The target was a group-specific protein from Macrococcus.

Target sequence: MKYYIASSFLNKEIVNETIKQLDDKGFTNTYNWTLNNKASNETELKNIGQTEFEAVKKSEVLIVILPGGKGTHIEMGIALGCGIQVVIAYFDDDFININNSATFYYLDNVSHIKVTEENVAESLYNFIVESDKR

Starting binder sequence: SRRRRLKIAAGKLLRRLYFLREQPSSDENRRQIAATRGEIAGVMAQMSAEDAATVQEQLQAVLRGER

Here is the predicted structure of the unmutated complex.
Amino acid sequence: MKYYIASSFLNKEIVNETIKQLDDKGFTNTYNWTLNNKASNETELKNIGQTEFEAVKKSEVLIVILPGGKGTHIEMGIALGCGIQVVIAYFDDDFININNSATFYYLDNVSHIKVTEENVAESLYNFIVESDKR
Amino acid sequence: SRRRRLKIAAGKLLRRLYFLREQPSSDENRRQIAATRGEIAGVMAQMSAEDAATVQEQLQAVLRGER
């Protein structure tokens, strides 16, 4: 299973730990943006953007760990436009209630799962494996 | 471990701060934001310099509204 994780920088450590655990279980991360150095010019921004764009497009599932900002939601839009399955992981109901959600969260190929810091990777793995079985 | 528990606590507070900053401005919202920032500082004071620096970077990203 090829996957990309979209999230806020505030979740940087959770994203890294989730990548480690999913890769240990046989998933393939398409790109780890948490390892990026801060871009200092337009050329570096273009290179990062192209890398992330291609990495999302070649994934079989896009994992969103809320909260996510502008970049997270752009990546979700790329995945939806490519017909890629989206799985939204959230820690608190406040992040997915109607008043704090984008309308795209409710498309048929978007799933929501509630997680804890302790079980993010395990919950994502189990959900994606079960969904893949149909 | 104590290190893991501090990182989890910081993460919960950073997500709460993100949420509060998305809410409409009010005196209560401003008080809750200030209280949450104080709690983050309290957790950071218990961390190693390396871990506290990581939380500081994450905090700045939340305050700037990045990613």

All structures and binding outcomes described here were computed predictions, not measurements.

The first trial, Y18L/R67L, was predicted to fall far short of the starting sequence. Y18, on the binder's first helix, had rested against target L10 and P67 and hydrogen-bonded to the G68 backbone. The binder's terminal R67 had bonded to target S7 and S8, touched F9 and W33, and paired with E75. The double leucine variant could not be placed reliably, and neither change could be blamed alone.

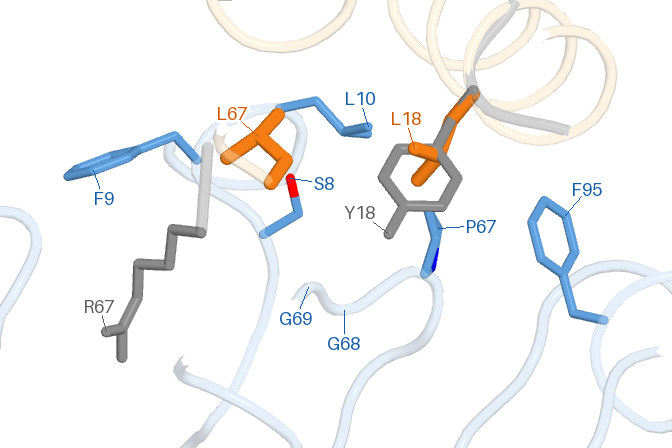
Y18L/R67L overlaid on the earlier pose near target F9, L10 and P67, with old side chains gray, new ones orange and target residues blue. Throughout, dashed lines are the polar contacts of just the one model drawn; the text counts only contacts that most of the models share.

With E57D applied, predicted binding stayed about the same. E57, on the binder's third helix, had only grazed target K12, and the shorter aspartate made no lasting contact, so there was probably little to lose. The starting design remained the parent sequence.

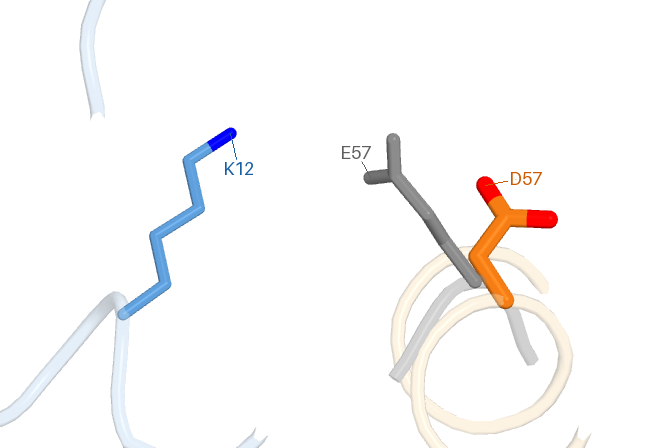
E57D beside target K12.

The K7H/Y18I variant was predicted to bind far less tightly than the parent sequence, and its position on the target was uncertain. Binder K7 had merely brushed target E13, whereas binder Y18 had engaged target L10, P67 and G68. Both aliphatic replacements at 18 had now fared badly, suggesting a need for the ring, although neither was tested alone.

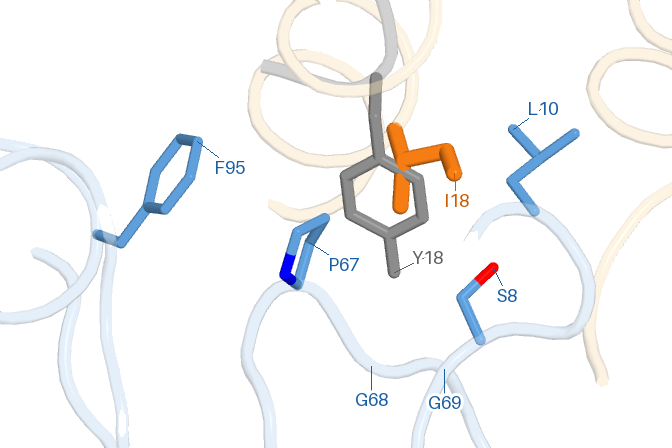
Y18I among target L10, P67 and G68.

In a word, the prediction for F19L was neutral. Leucine kept this first-helix position against target D94 and F95 and also reached N100, while binder E57 picked up target F9. A smaller hydrophobic side chain apparently sufficed here, but the change was not kept.

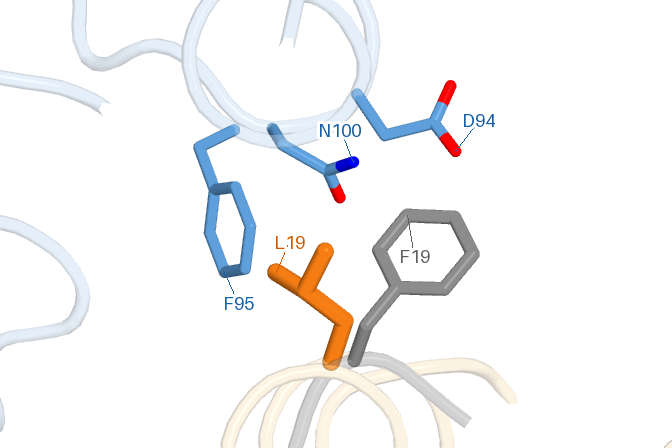
F19L with target D94, F95 and N100.

Y18F/Q58R seemed to help predicted binding greatly, and it became the parent sequence. Binder F18 gave up the hydrogen bond to target G68 but lay against L10, P67 and G68, a largely nonpolar patch that plausibly suited a plain ring. On the third helix, R58 kept glutamine's bond to the target L10 backbone. Elsewhere, binder R4 gained a salt bridge to target E118 and binder A61 met target F9, while binder I8 left target E117 and binder R67 lost its backbone bond to target S8. The two changes' contributions could not be separated.

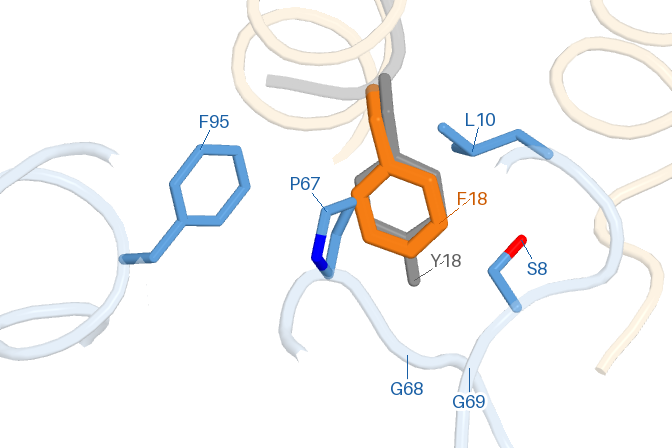
Y18F among target L10, P67 and G68.

Set against this new parent sequence, R15F was predicted to underperform badly. R15, on the binder's first helix, had lain along target P67, F91 and F95 and formed a salt bridge with E117. Phenylalanine offered a nonpolar surface without the charge or flexibility, which may explain why no reliable complex emerged.

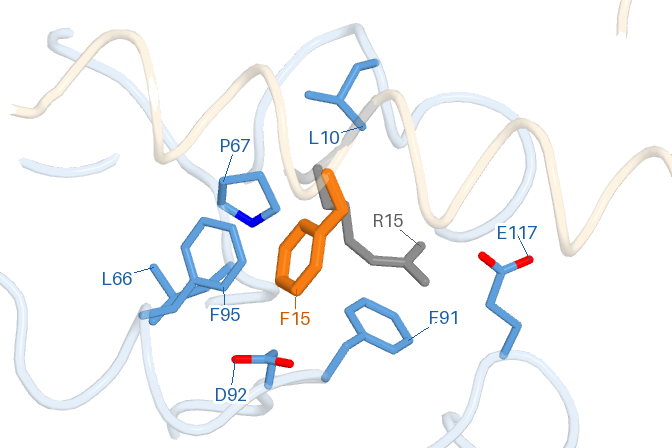
R15F overlaid on the earlier pose, with target P67, F91, F95 and E117.

When R15F/V62L was applied, binding was expected to weaken sharply. V62, on the binder's third helix, had touched target L10. Enlarging it did not make up for losing the arginine, and again the binder had no dependable placement.

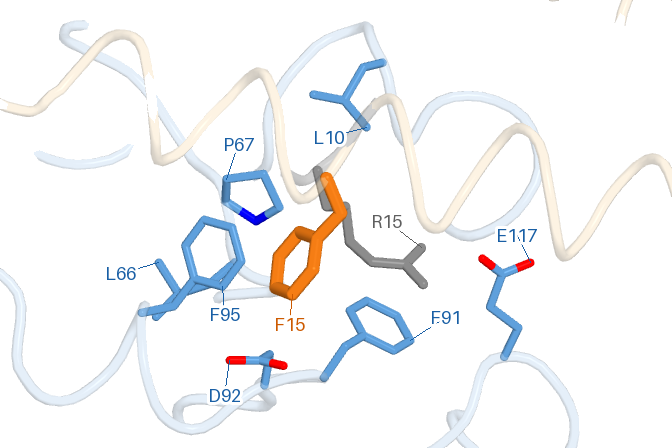
R15F from the double variant, overlaid on the earlier pose near target L10, F95 and E117.

The complex with R15N was modelled as less tight than that of the parent sequence. Asparagine still touched target P67 and F95, but lost F91 and the E117 salt bridge, and the binder sat differently. A short, neutral side chain apparently could not hold the original arrangement.

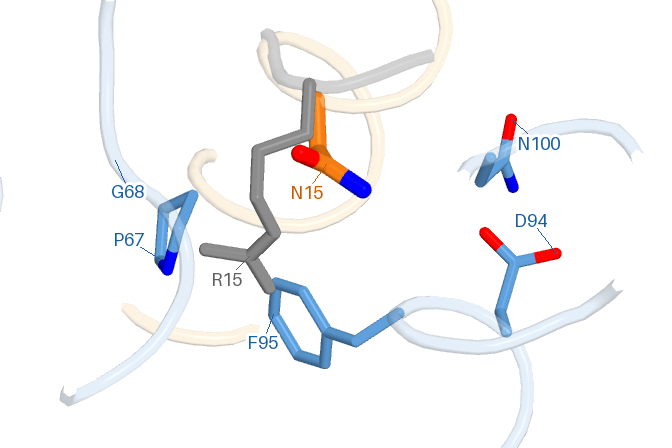
R15N near target P67 and F95, with the old binder overlaid on the new pose.

My one-word summary of the prediction for E22R/M44K would be worse. Neither binder position had made a lasting contact. Afterwards, R22 on the first helix just reached target G69, and K44 on the second still made none. Binder R4 lost target E118 and binder F18 lost target G68, although binder I8 and E57 gained contacts. The changed residues' own contacts did not explain the decline.

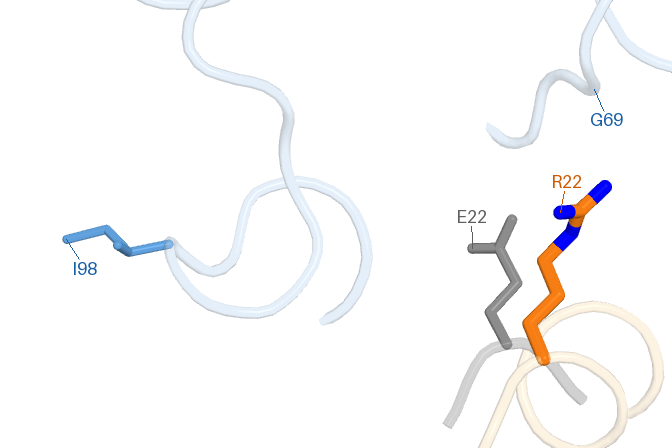
E22R near target G69 and I98.

R4K/G11L, both on the first helix, appeared to hurt predicted binding. Lysine lost the salt bridge to target E118, while leucine reached target I14 from a position where glycine had only skimmed target E117. Binder R58 traded its bond to the target L10 backbone for a salt bridge with E13, also coming near the like charge of target K12, and binder R67 slipped off target F9. Either change could have been responsible.

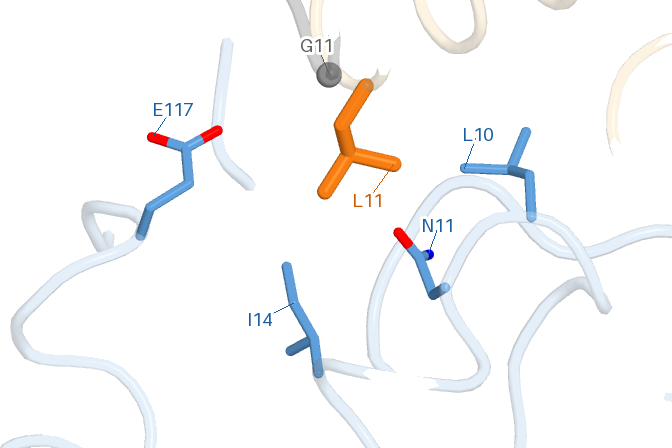
G11L among target L10, N11, I14 and E117.

G11Q outperformed the parent sequence in the prediction and was carried forward. Like leucine, glutamine lay against target I14, but it also hydrogen-bonded to target N11 and the L10 backbone. The space beside glycine seemed to suit a side chain that could both fill it and satisfy polar groups. Among other shifts, binder K7 paired with target E13 and binder I8 returned to target E117, while binder R58 lost its bond to the target backbone.

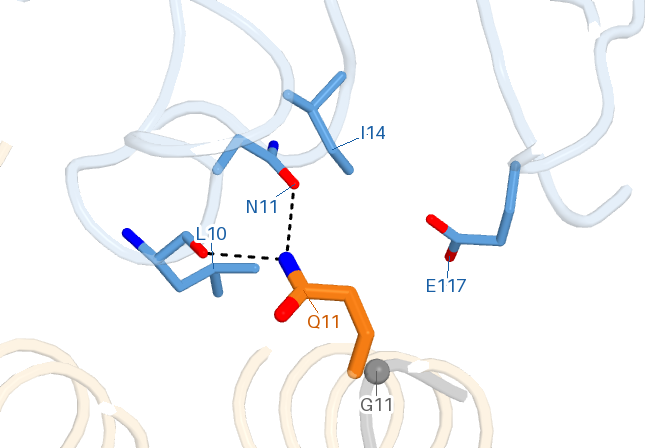
G11Q among target L10, N11, I14 and E117.

With R67Y in place, the hold on the target was predicted to weaken. The binder's terminal arginine had hydrogen-bonded to target Y4 and the S7 backbone, leaned on W33 and paired with E75. Tyrosine only rested against target G69, so the likely cost was a polar network lost with little in return.

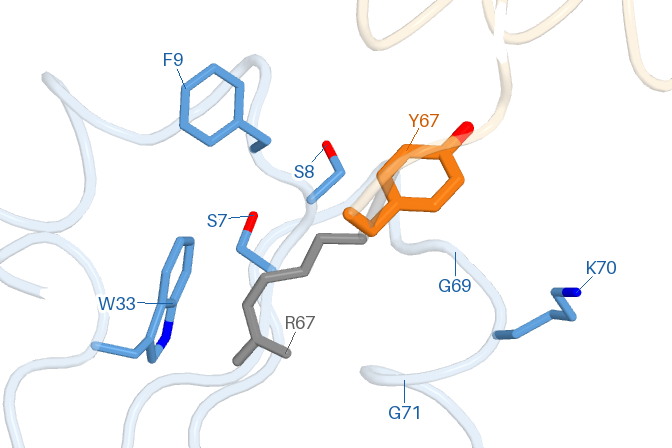
R67Y with target S7, W33 and G69.

The R15K variant was computed to bind far less tightly than the parent sequence, with no trustworthy placement. Lysine preserved the positive charge that had paired with target E117, so charge alone was apparently insufficient. Arginine's longer reach and flat guanidinium group may have let it make that salt bridge while also covering target P67, F91 and F95.

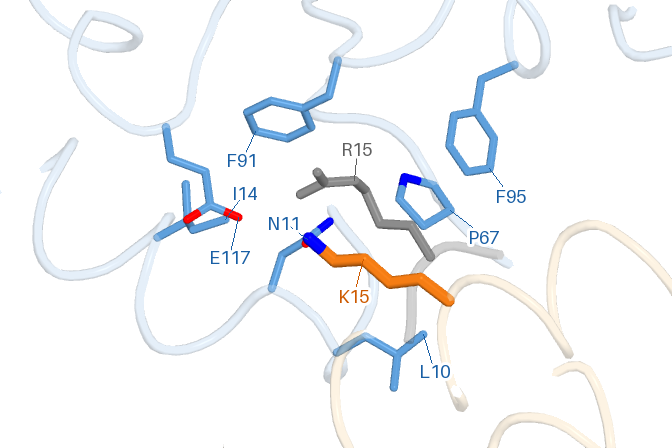
R15K with target P67, F91, F95 and E117.

Put briefly, the prediction for I8Y/R15S was much worse. Both first-helix residues had contacted target E117, and the variant found no convincing position. Given the other replacements of binder R15, serine was the likelier culprit, though the bulky tyrosine could have contributed.

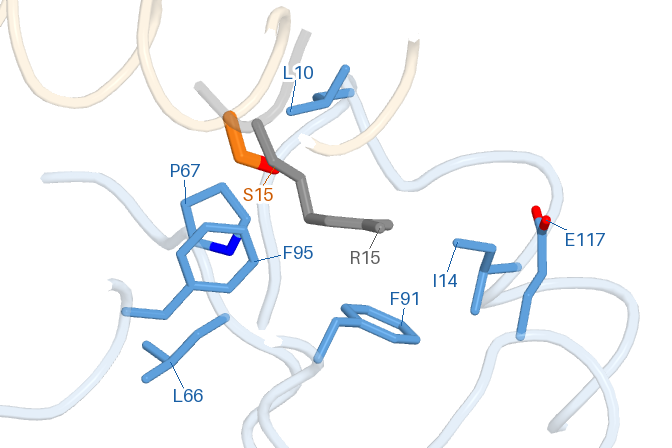
R15S with target P67, F91, F95 and E117.

A61M looked harmful to predicted binding. Methionine at this third-helix position touched target F9, just as alanine had. Binder R58 gained contact with target E13, but binder Q11 lost its hold on target N11 and I14, and binder E57 left target F9. The extra bulk may have nudged the binder away from useful contacts.

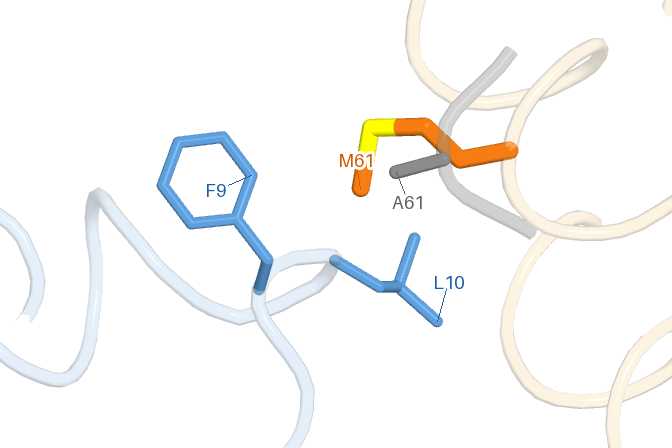
A61M beside target F9 and L10.

R64W/R67L roughly matched the parent sequence in predicted binding and was not kept. Tryptophan made no lasting contact, but removed a third-helix positive charge that had sat near target K38. Leucine gave up the terminal arginine's network and only brushed target A39. Meanwhile, binder E66 hydrogen-bonded to target S8 and binder R15 gained a salt bridge to target D92. These gains and the relieved repulsion may have offset the loss.

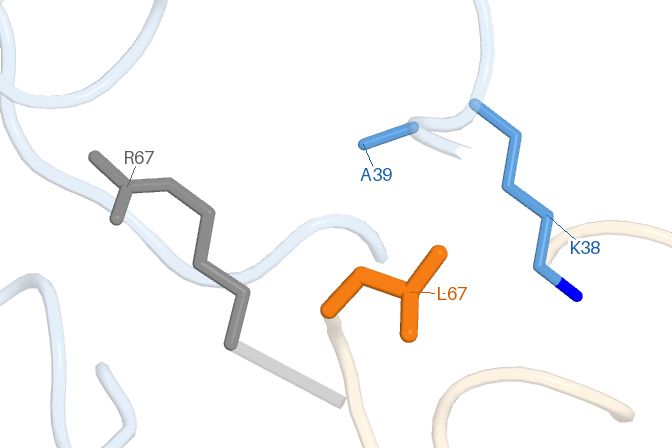
R67L near target K38 and A39, with the old binder overlaid on the new pose.

When E66D was applied, binding was expected to persist essentially unchanged, and the parent sequence stayed. Glutamate in the binder's tail had made only glancing contact with target S8 and K38, and aspartate still grazed S8. Side-chain length seemed to matter little there.

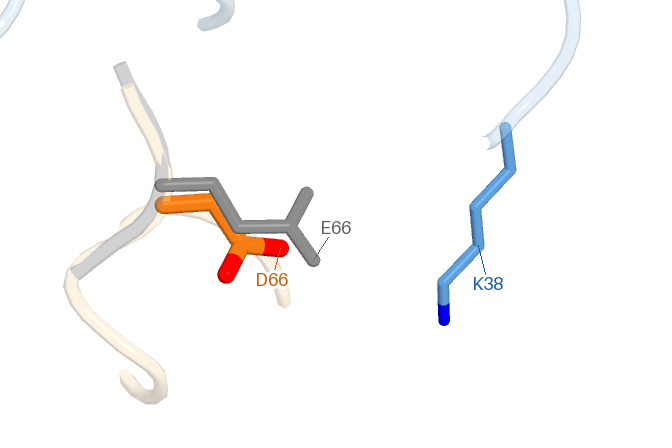
E66D beside target K38.

The complex with T54S was predicted to be tighter than that of the parent sequence, and the change was kept. Threonine, on the third helix, had made no consistent contact in the parent sequence, whereas serine hydrogen-bonded to target E13. Dropping the methyl group may have freed the hydroxyl to face the carboxylate. Nearby, binder E57 paired with target K12, and binder R58 met target F9 and regained the L10 backbone, although binder R67 lost its bond to target S7.

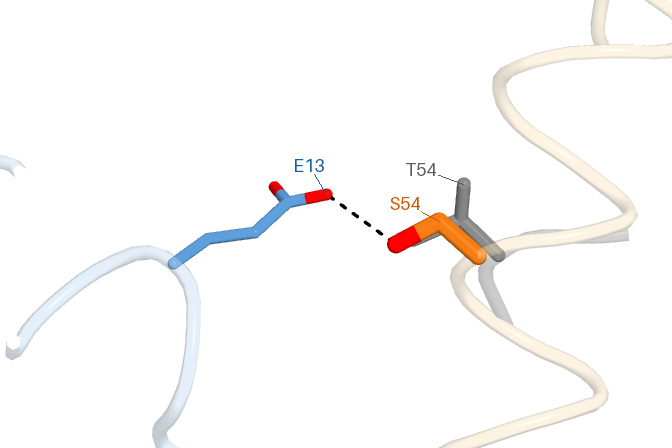
T54S beside target E13.

The best design overall carried G11Q/Y18F/T54S/Q58R. It was predicted to bind far better than the start, with a confidently modelled interface.

Final binder sequence: SRRRRLKIAAQKLLRRLFFLREQPSSDENRRQIAATRGEIAGVMAQMSAEDAASVQERLQAVLRGER

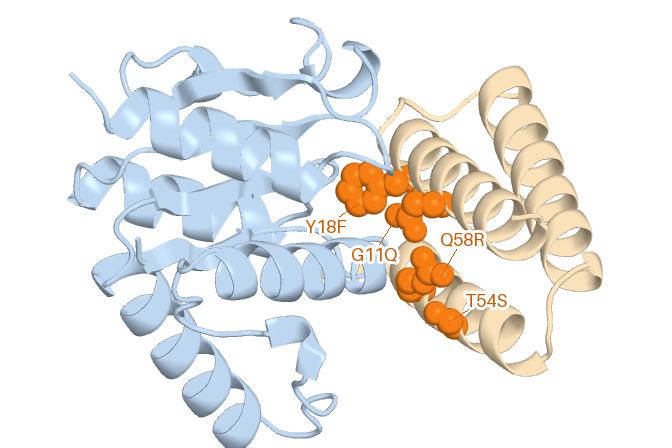
The final complex, with the target pale blue, the binder pale orange and the side chains of G11Q/Y18F/T54S/Q58R as orange spheres.

The predictions favored a binder whose first and third helices both closed on the target loop around L10. The clearest requirement was arginine at binder position 15, spanning target P67, F91 and F95 and pairing with E117. The first helix also did best with glutamine at 11, bonding to target N11 and the L10 backbone, and an aromatic ring at binder position 18, where the best design had phenylalanine. Either phenylalanine or leucine served at 19, against target D94 and F95.

On the third helix, the favored design had serine at 54 and arginine at 58 facing target E13, a small alanine at 61 against target F9, and valine at 62 against target L10. Arginine at binder position 67 reached target W33, E52 and E75, though its loss was tolerated in R64W/R67L. The predictions argued against replacing binder R15, even with lysine, and against methionine at 61 or tyrosine at 67. They also disfavored aliphatic residues at 18, though that evidence came only from paired changes.